Redesigning a nanobody against Protein Syd

The nanobody covers a surface of Protein Syd, from Alteromonadaceae, where a helical stretch lies beside strands and loops. The patch mixes hydrophobic side chains with polar and charged ones. All structures and binding effects here are computed estimates that no experiment has tested.

The target sequence is: MALTISNELTQLIGAFTSHHERSGSLLTIPYDSQWPSPCYLKQGDEGELVPWEPKRQSDSQQSALSFKNVEEALDIKLNADFCQFFTQFFSNNLPVAAEHGACELLQVWNEEDFERLQQNLIGHLLMKKRLKQAPTLFFALTDEDDFVLSVLNSTGEVVLEQVGRPPQKVISPSLPAFIATLRAE

The starting binder is: QVQLQESGGGLVQAGGSLRLSCAASGTDLDYDNEGWYRQAPGKERELVAGIINMYVKIYADSVKGRFTISRDNAKNTVYLQMNSLKPEDTAVYYCAVGGPESAGLDDDYEYWGQGTQVTVSS

The two are predicted to dock like this:
Amino acid sequence: MALTISNELTQLIGAFTSHHERSGSLLTIPYDSQWPSPCYLKQGDEGELVPWEPKRQSDSQQSALSFKNVEEALDIKLNADFCQFFTQFFSNNLPVAAEHGACELLQVWNEEDFERLQQNLIGHLLMKKRLKQAPTLFFALTDEDDFVLSVLNSTGEVVLEQVGRPPQKVISPSLPAFIATLRAE
Amino acid sequence: QVQLQESGGGLVQAGGSLRLSCAASGTDLDYDNEGWYRQAPGKERELVAGIINMYVKIYADSVKGRFTISRDNAKNTVYLQMNSLKPEDTAVYYCAVGGPESAGLDDDYEYWGQGTQVTVSS
């Protein structure tokens, strides 16, 4: 059975939710009425810690989000697994344990956050082009400054990347395979 | 439209510490790239540390492990914690901010502060 982003991310998010329920630790975030999200479980006063949970984007009545604006702006085709990774859920970033150490999977909180992610991806890809480096698509922060995890656009491999440098090493043959190895923290 | 105010510079002995602050004011303070640069007399301005694409902290090799960049979004302020200072860190330090297409390269940033002097005596 082939690994898919939808299946692996759903399993990871399910494990994430179950982990916090068993520990009695609620997922909370400061409420920001100017940065709305379907992830809030209740409204609060500004800055009040309120409960939240990841929500499927498909439960929204809005059109499906896509990276077409990035692809058109840069005349590039983005790796499909990467695009799927950011278009399944709205969520806060997900702290996870990987074989190499702790990392934090980026997610998008709302539609405006998805737009901001696209702008930052364009900036990153323009930097790679100026440096004559292969396009990479960042998706996670690591426990080391300067380093991110990215999808190498041409191969779909997950790579360790220092900002401004060519990718250093392959961490996983694909993004779904990488997600399958993660544990919720 | 955006004004940047650096503070926290001064004179310090080698091995000491300083914390620089860069407070942003004005309208539409929605910048995704922030940086600290420095310029010593007779030298070109160089990147010291940055926060790139809102998330990724970067550092010049010469300061890695000694300096830490951070941001307080509630105060629209970027900090540079400088530890284990050396005489070669002596320079005017500038903060800068720019939109998402800034690449952390010199001269990409839209707004720059006036600078604050850091002097490290031996």
């Amino acid at each position: 059975m082939a690994l898919t982003i939808s299946n692996e991310l759903t399993q990871l998010i399910g494990a994430f939710t179950s982990h916090h329920e068993r520990s009695g630790s609620l997922l909370t975030i400061p409420y920001d009425s100017q940065w709305p999200s379907p992830c809030y479980l209740k409204q609060g006063d500004e800055g009040e810690l309120v409960p939240w949970e990841p929500k499927r984007q498909s439960d929204s009545q809005q059109s499906a989000l896509s990276f077409k604006n990035v692809e058109e702006a840069l005349d590039i085709k983005l790796n499909a697994d990467f695009c799927q990774f950011f278009t399944q859920f709205f969520s806060n970033n997900l702290p996870v344990a990987a074989e190499h150490g702790a990392c934090e999977l980026l997610q998008v909180w709302n539609e405006e956050d998805f737009e901001r992610l696209q702008q930052n991806l364009i900036g990153h890809l323009l930097m790679k082009k100026r440096l004559k480096q292969a396009p990479t698509l960042f998706f996670a922060l690591t426990d080391e400054d300067d380093f991110v995890l990215s999808v190498l656009n041409s191969t779909g491999e997950v790579v360790l990347e220092q900002v401004g440098r060519p990718p250093q090493k392959v961490i996983s043959p694909s993004l779904p395979a990488f997600i399958a190895t993660l544990r919720a923290e | 439209q955006v004004q940047l105010q650096e503070s926290g510079g001064g004179l310090v002995q080698a091995g000491g510490s300083l914390r620089l602050s860069c407070a942003a004011s004005g309208t539409d303070l929605d910048y995704d790239n922030e940086g600290w640069y420095r310029q010593a007399p007779g030298k070109e301005r160089e990147l010291v540390a940055g926060i790139i694409n809102m998330y990724v902290k970067i550092y010049a090799d010469s300061v890695k492990g000694r300096f830490t960049i951070s941001r307080d979004n509630a105060k629209n302020t970027v900090y540079l914690q400088m530890n284990s200072l050396k005489p070669e860190d002596t320079a005017v330090y500038y903060c800068a901010v720019g939109g998402p297409e800034s690449a952390g390269l010199d001269d990409d940033y839209e707004y720059w502060g006036q600078g604050t002097q850091v002097t490290v005596s031996s």

Numbering runs sequentially along each chain and follows no antibody scheme. At the start, the binder's CDR1 meets target Arg116 and Asn120. CDR2 spans those residues, the hydrophobic Leu106, Phe138, Leu141, Val148 and Val163, and the acidic Asp145 and Asp146. CDR3 reaches target Gln119, Asn120 and Met127. Every edit is to the binder, and each candidate is built from and compared with the reference, the best design so far.

As for Val56→Ile/Asp107→Glu, the binder ends up with better predicted binding. In CDR2, Ile56 keeps valine's contacts with target Val148 and Val163 but leaves Asp146, while binder Met54 gains contact with target Asn120. Position 107 in CDR3 has no steady partner before or after. A larger hydrophobic side chain plausibly suits the valines, though neither edit is tested alone. This candidate becomes the reference.

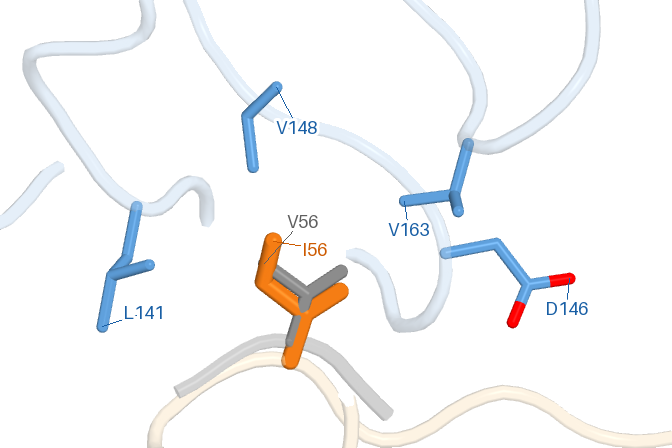
Val56→Ile beside target Leu141, Asp146, Val148 and Val163, with the old side chain gray, the new one orange and target residues blue. Each close-up shows one of several predicted models, with close polar atoms joined by dashes; a bond that most other predictions lack is treated as absent in the text.

Ile58→Thr/Tyr59→Phe is worth a look, because it leaves predicted binding about where it was. In CDR2, Thr58 trades isoleucine's packing against target Asp146 and Val163 for a hydrogen bond to Asp146. Phe59 preserves tyrosine's contact with Asp145 and backbone hydrogen bond to Asp146. CDR3 loses contacts with target Val163 and Arg130, so gains and losses may cancel. The reference stays.

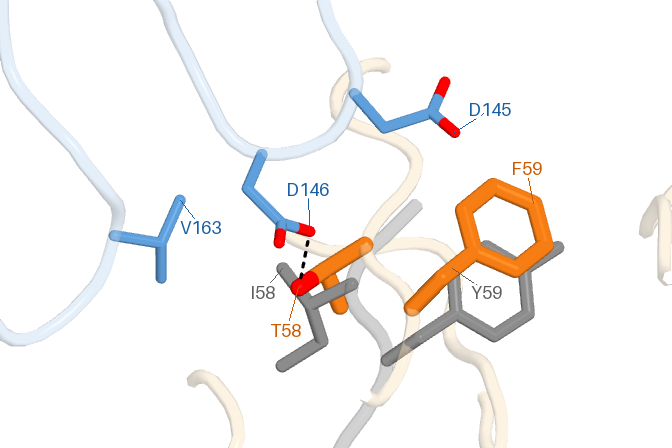
Ile58→Thr/Tyr59→Phe with target Asp145, Asp146 and Val163.

If I had to sum up the prediction for Asp32→Tyr/Met54→Asn in a word, it would be worse. Binder Asp32, in CDR1, forms a salt bridge with target Arg116 and a hydrogen bond with Asn120, whereas tyrosine finds no steady partner. In CDR2, Asn54 keeps methionine's contact with Arg116 but loses Asn120. Either loss could outweigh the contacts gained elsewhere, and both edits are dropped.

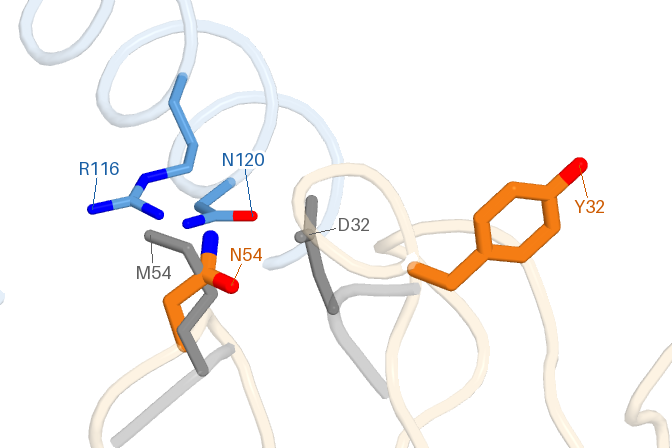
Asp32→Tyr/Met54→Asn with target Arg116 and Asn120.

Predicted binding by the Tyr55→Asp/Ile58→Thr variant trails the reference by a wide margin, and no reliable pose emerges. Tyr55 in CDR2 had rested against target Leu106 and Leu141, and Ile58 against Asp146 and Val163. Since Thr58 was tolerated alongside Phe59, suspicion falls on placing a charged aspartate beside the leucines. Neither edit is kept.

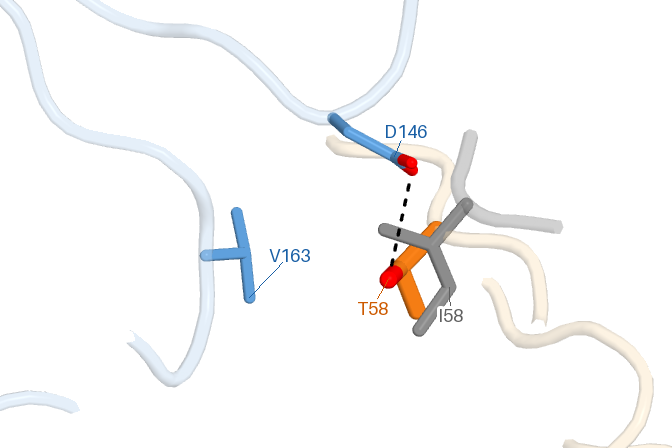
The Ile58→Thr edit with target Asp146 and Val163.

After Ile52→Asn, the binder shows a predicted gain in affinity. Isoleucine at this CDR2 position had no steady contact, but asparagine lies against target Asn120, a plausible partner for a polar amide. The pose shifts: binder Asp32 releases target Arg116 and Asn120, while binder Tyr31 meets target Trp35 and Arg116 and hydrogen-bonds to the target's own Asp32. The benefit may come from this whole rearrangement. This is the new reference.

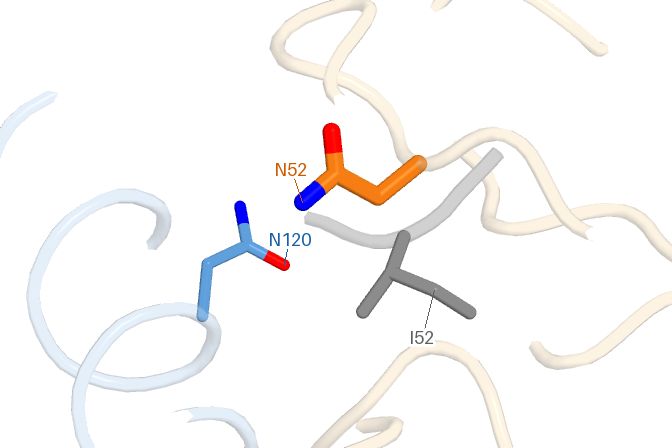
Ile52→Asn with target Asn120, the old binder laid onto the new pose.

As for Pro100→Leu, the binder ends up with far worse predicted binding. Proline in CDR3 only grazes target Arg116 and Gln119, and leucine grazes Gln119. The pose shifts, and binder Asp106 loses target Met127. Such light contacts hardly explain the drop, so proline's rigid ring may be shaping the loop. Pro100 stays.

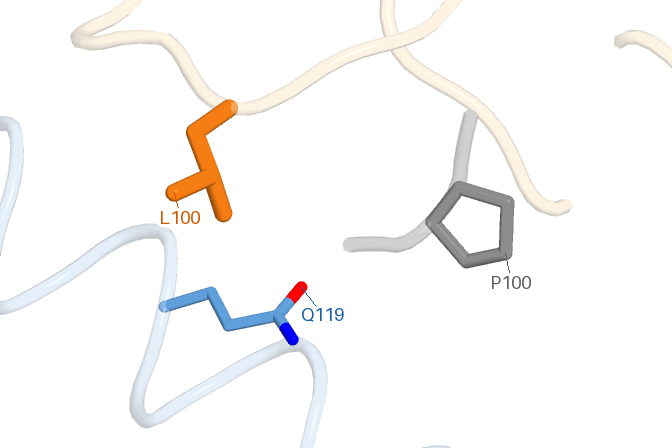
Pro100→Leu with target Gln119, the old binder laid onto the new pose.

Asp30→Ser/Glu101→Asp is worth a look, because it sharply impairs predicted binding. Position 30 in CDR1 goes from brushing target Arg116 to resting on Gln119, and position 101 in CDR3 goes from brushing Gln119 to contacting Arg130. In the shifted pose, binder Tyr31 loses target Asp32 and Arg116, and binder Asn52 loses Asn120. These losses may explain the result, and both edits are discarded.

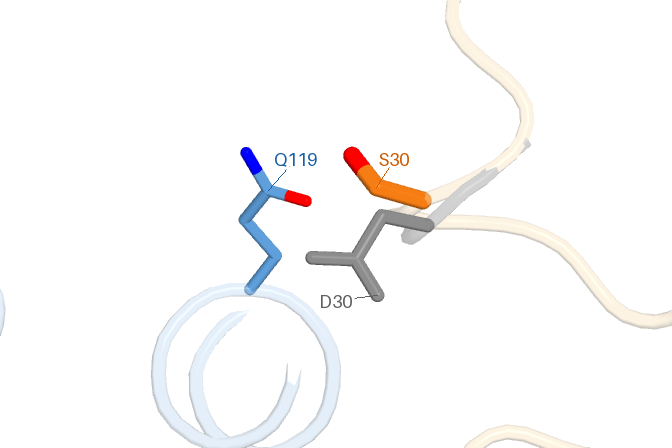
Asp30→Ser with target Gln119, the old binder laid onto the new pose.

In a word or two, the prediction for Tyr55→Trp is much worse. Tyrosine makes only glancing contact with target Leu141 in the reference, yet tryptophan leaves the binder without a dependable pose. Taken with the aspartate candidate, this suggests that both size and chemistry matter here, although the contacts do not show why. Tyr55 remains.

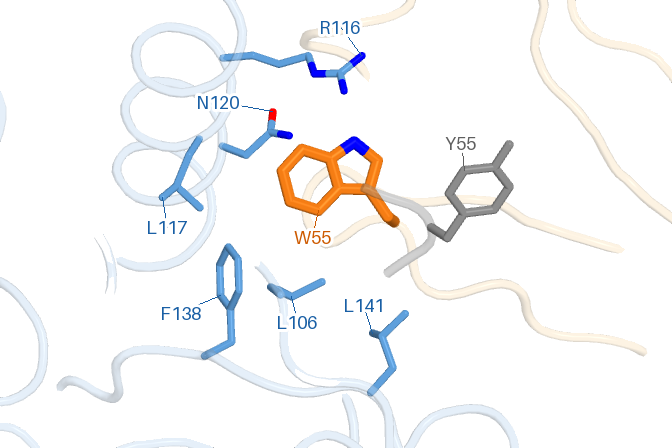
Tyr55→Trp with surrounding target residues, including Leu106, Phe138 and Leu141.

Predicted binding by the Asn52→Asp/Ile56→Leu variant falls far behind the reference, again with no trustworthy pose. Asn52 had contacted target Asn120, and Ile56 had nestled against Phe138 and Val148. Aspartate introduces charge and leucine moves the side chain's branch point. Either could spoil the fit, and neither is carried forward.

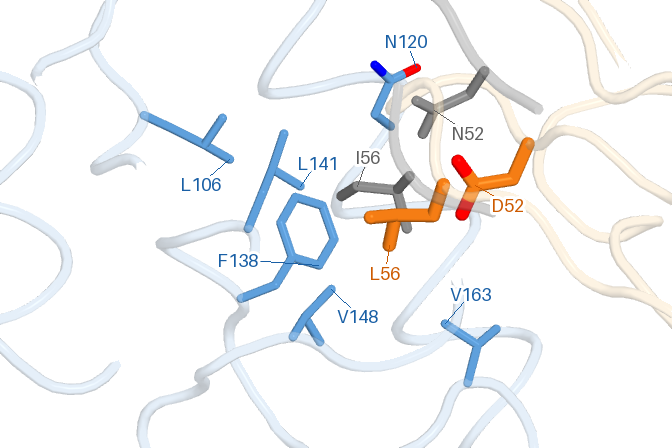
Asn52→Asp/Ile56→Leu with target residues including Asn120, Phe138, Val148 and Val163.

After Ile58→Thr/Ala103→Ile, the binder shows a predicted loss in affinity. Thr58 retains the contact with target Val163. In CDR3, Ala103 had a backbone-to-backbone hydrogen bond with target Gly123, which gives way to simple packing by isoleucine, and binder Asp106 loses target Met127. Extra bulk may prevent a close approach to the helix, though threonine could contribute. The reference is unchanged.

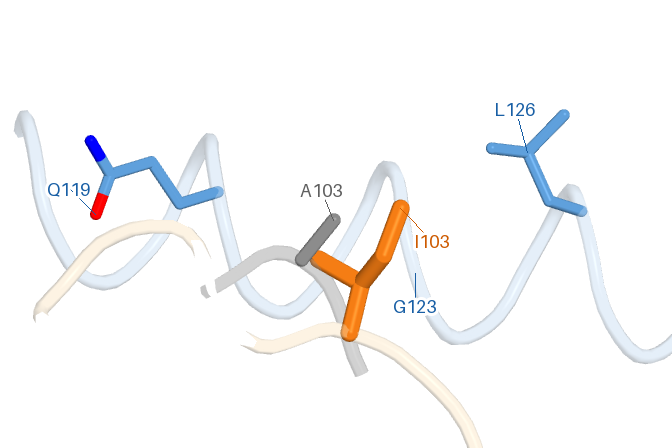
Ala103→Ile with target Gln119, Gly123 and Leu126.

As for Ile56→Gln, the binder ends up with much poorer predicted binding and a different pose. Isoleucine sat against target Phe138 and Val148. Glutamine leaves Phe138, touches Asp146, Val148 and Val163, and hydrogen-bonds to the Asp146 backbone. The new bond apparently cannot compensate for putting a polar group on a hydrophobic patch, so Ile56 stays.

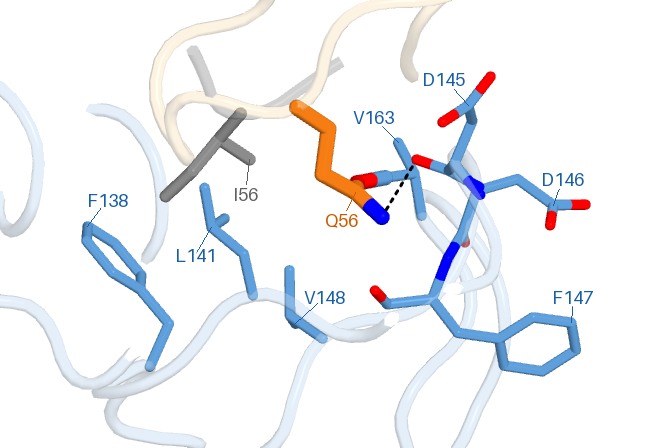
Ile56→Gln with target residues including Phe138, Asp146, Val148 and Val163.

Asn53→Tyr is worth a look, because it greatly weakens predicted binding. Asparagine in CDR2 lies against target Arg116 and hydrogen-bonds to Asn120. With tyrosine, the binder cannot be placed confidently, perhaps because the ring is too large for the space beside the helix. The edit is dropped.

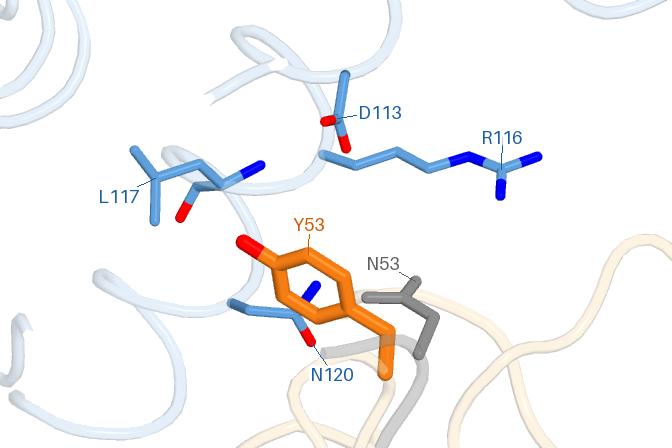
Asn53→Tyr with target Asp113, Arg116, Leu117 and Asn120.

Summed up briefly, the prediction for Asn53→Leu/Glu101→Asp is far worse. Leu53 touches target Asn120 and Gly123 but gives up the hydrogen bond and the Arg116 contact. Asp101 skims Gly123, Met127 and Arg130 instead of Gln119. As the pose shifts, binder Asp106 loses target Met127 and its salt bridge with Arg130. Either edit could be responsible, and neither is retained.

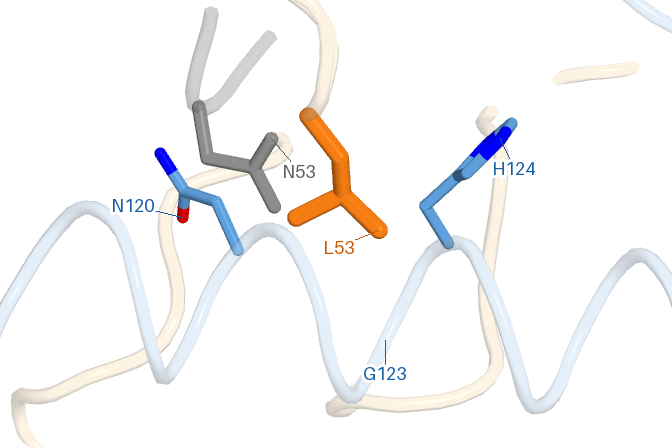
Asn53→Leu with target Asn120, Gly123 and His124, the old binder laid onto the new pose.

Predicted binding by the Asn53→Ala/Tyr59→Val variant surpasses that of the reference. Ala53 still touches target Arg116 and hydrogen-bonds to Asn120 through its backbone. Val59 keeps contact with Asp146 but gives up tyrosine's interactions with Asp145. Binder Met54, Ile56 and Glu107 gain contacts with target Arg116, Val163 and Arg130, respectively. Some contacts disappear, as does an unfavorable approach of binder Lys64 to target Arg165. Smaller side chains may let CDR2 settle better, though credit cannot be divided. This becomes the reference.

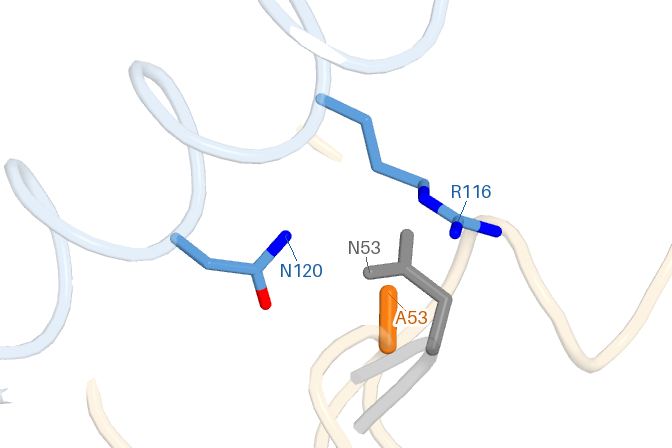
Asn53→Ala with target Arg116 and Asn120.

After Asp30→Ser, the binder shows a large predicted loss in affinity. Aspartate only brushed target Arg116, and serine makes a backbone hydrogen bond to it. However, binder Ala53 loses its bond to target Asn120, and Met54 loses Arg116 and Phe138. The negative charge may help position the loops near the arginine, which also fits the earlier serine candidate. Asp30 stays.

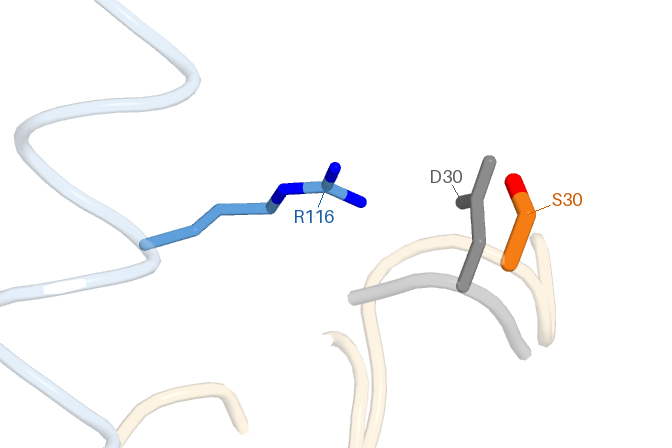
Asp30→Ser with target Arg116.

The best design therefore carries Ile52→Asn/Asn53→Ala/Val56→Ile/Tyr59→Val/Asp107→Glu. It is predicted to bind far better than the start, with a confidently modelled interface.

Its sequence is: QVQLQESGGGLVQAGGSLRLSCAASGTDLDYDNEGWYRQAPGKERELVAGINAMYIKIVADSVKGRFTISRDNAKNTVYLQMNSLKPEDTAVYYCAVGGPESAGLDEDYEYWGQGTQVTVSS

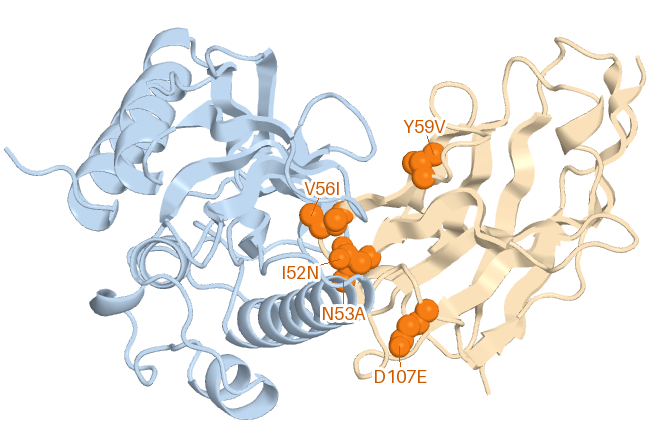
The final complex, with the target pale blue, the binder pale orange and side chains that differ from the start as orange spheres.

The predictions favor a CDR2 that fits both the target's helix and its hydrophobic patch. Against target Arg116 and Asn120, they favor a neutral amide at binder position 52 and a small residue at 53, with Tyr31 also resting on Arg116. Hydrophobic binder residues cover the rest: Met54 reaches target Leu117 and Phe138, Ile56 meets Phe138, Val148 and Val163, and Ile58 touches Val163. Valine suffices at 59.

Around this core, the models favor complementary charges. Binder Lys57 and Lys64 pair with target Asp145 and Asp146, binder Asp61 with target Arg165, and binder Asp106 and Glu107 with target Arg130. CDR3 also lies close to the helix, with binder Gly104 bonding to the backbone of target Gly123.

The predictions argue against a polar side chain at binder position 56, bulk at 53 and, less certainly, bulk at 103 or charge at 52. They also favor keeping Asp30, Tyr55 and Pro100, whose replacements are costly even though their direct contacts look slight.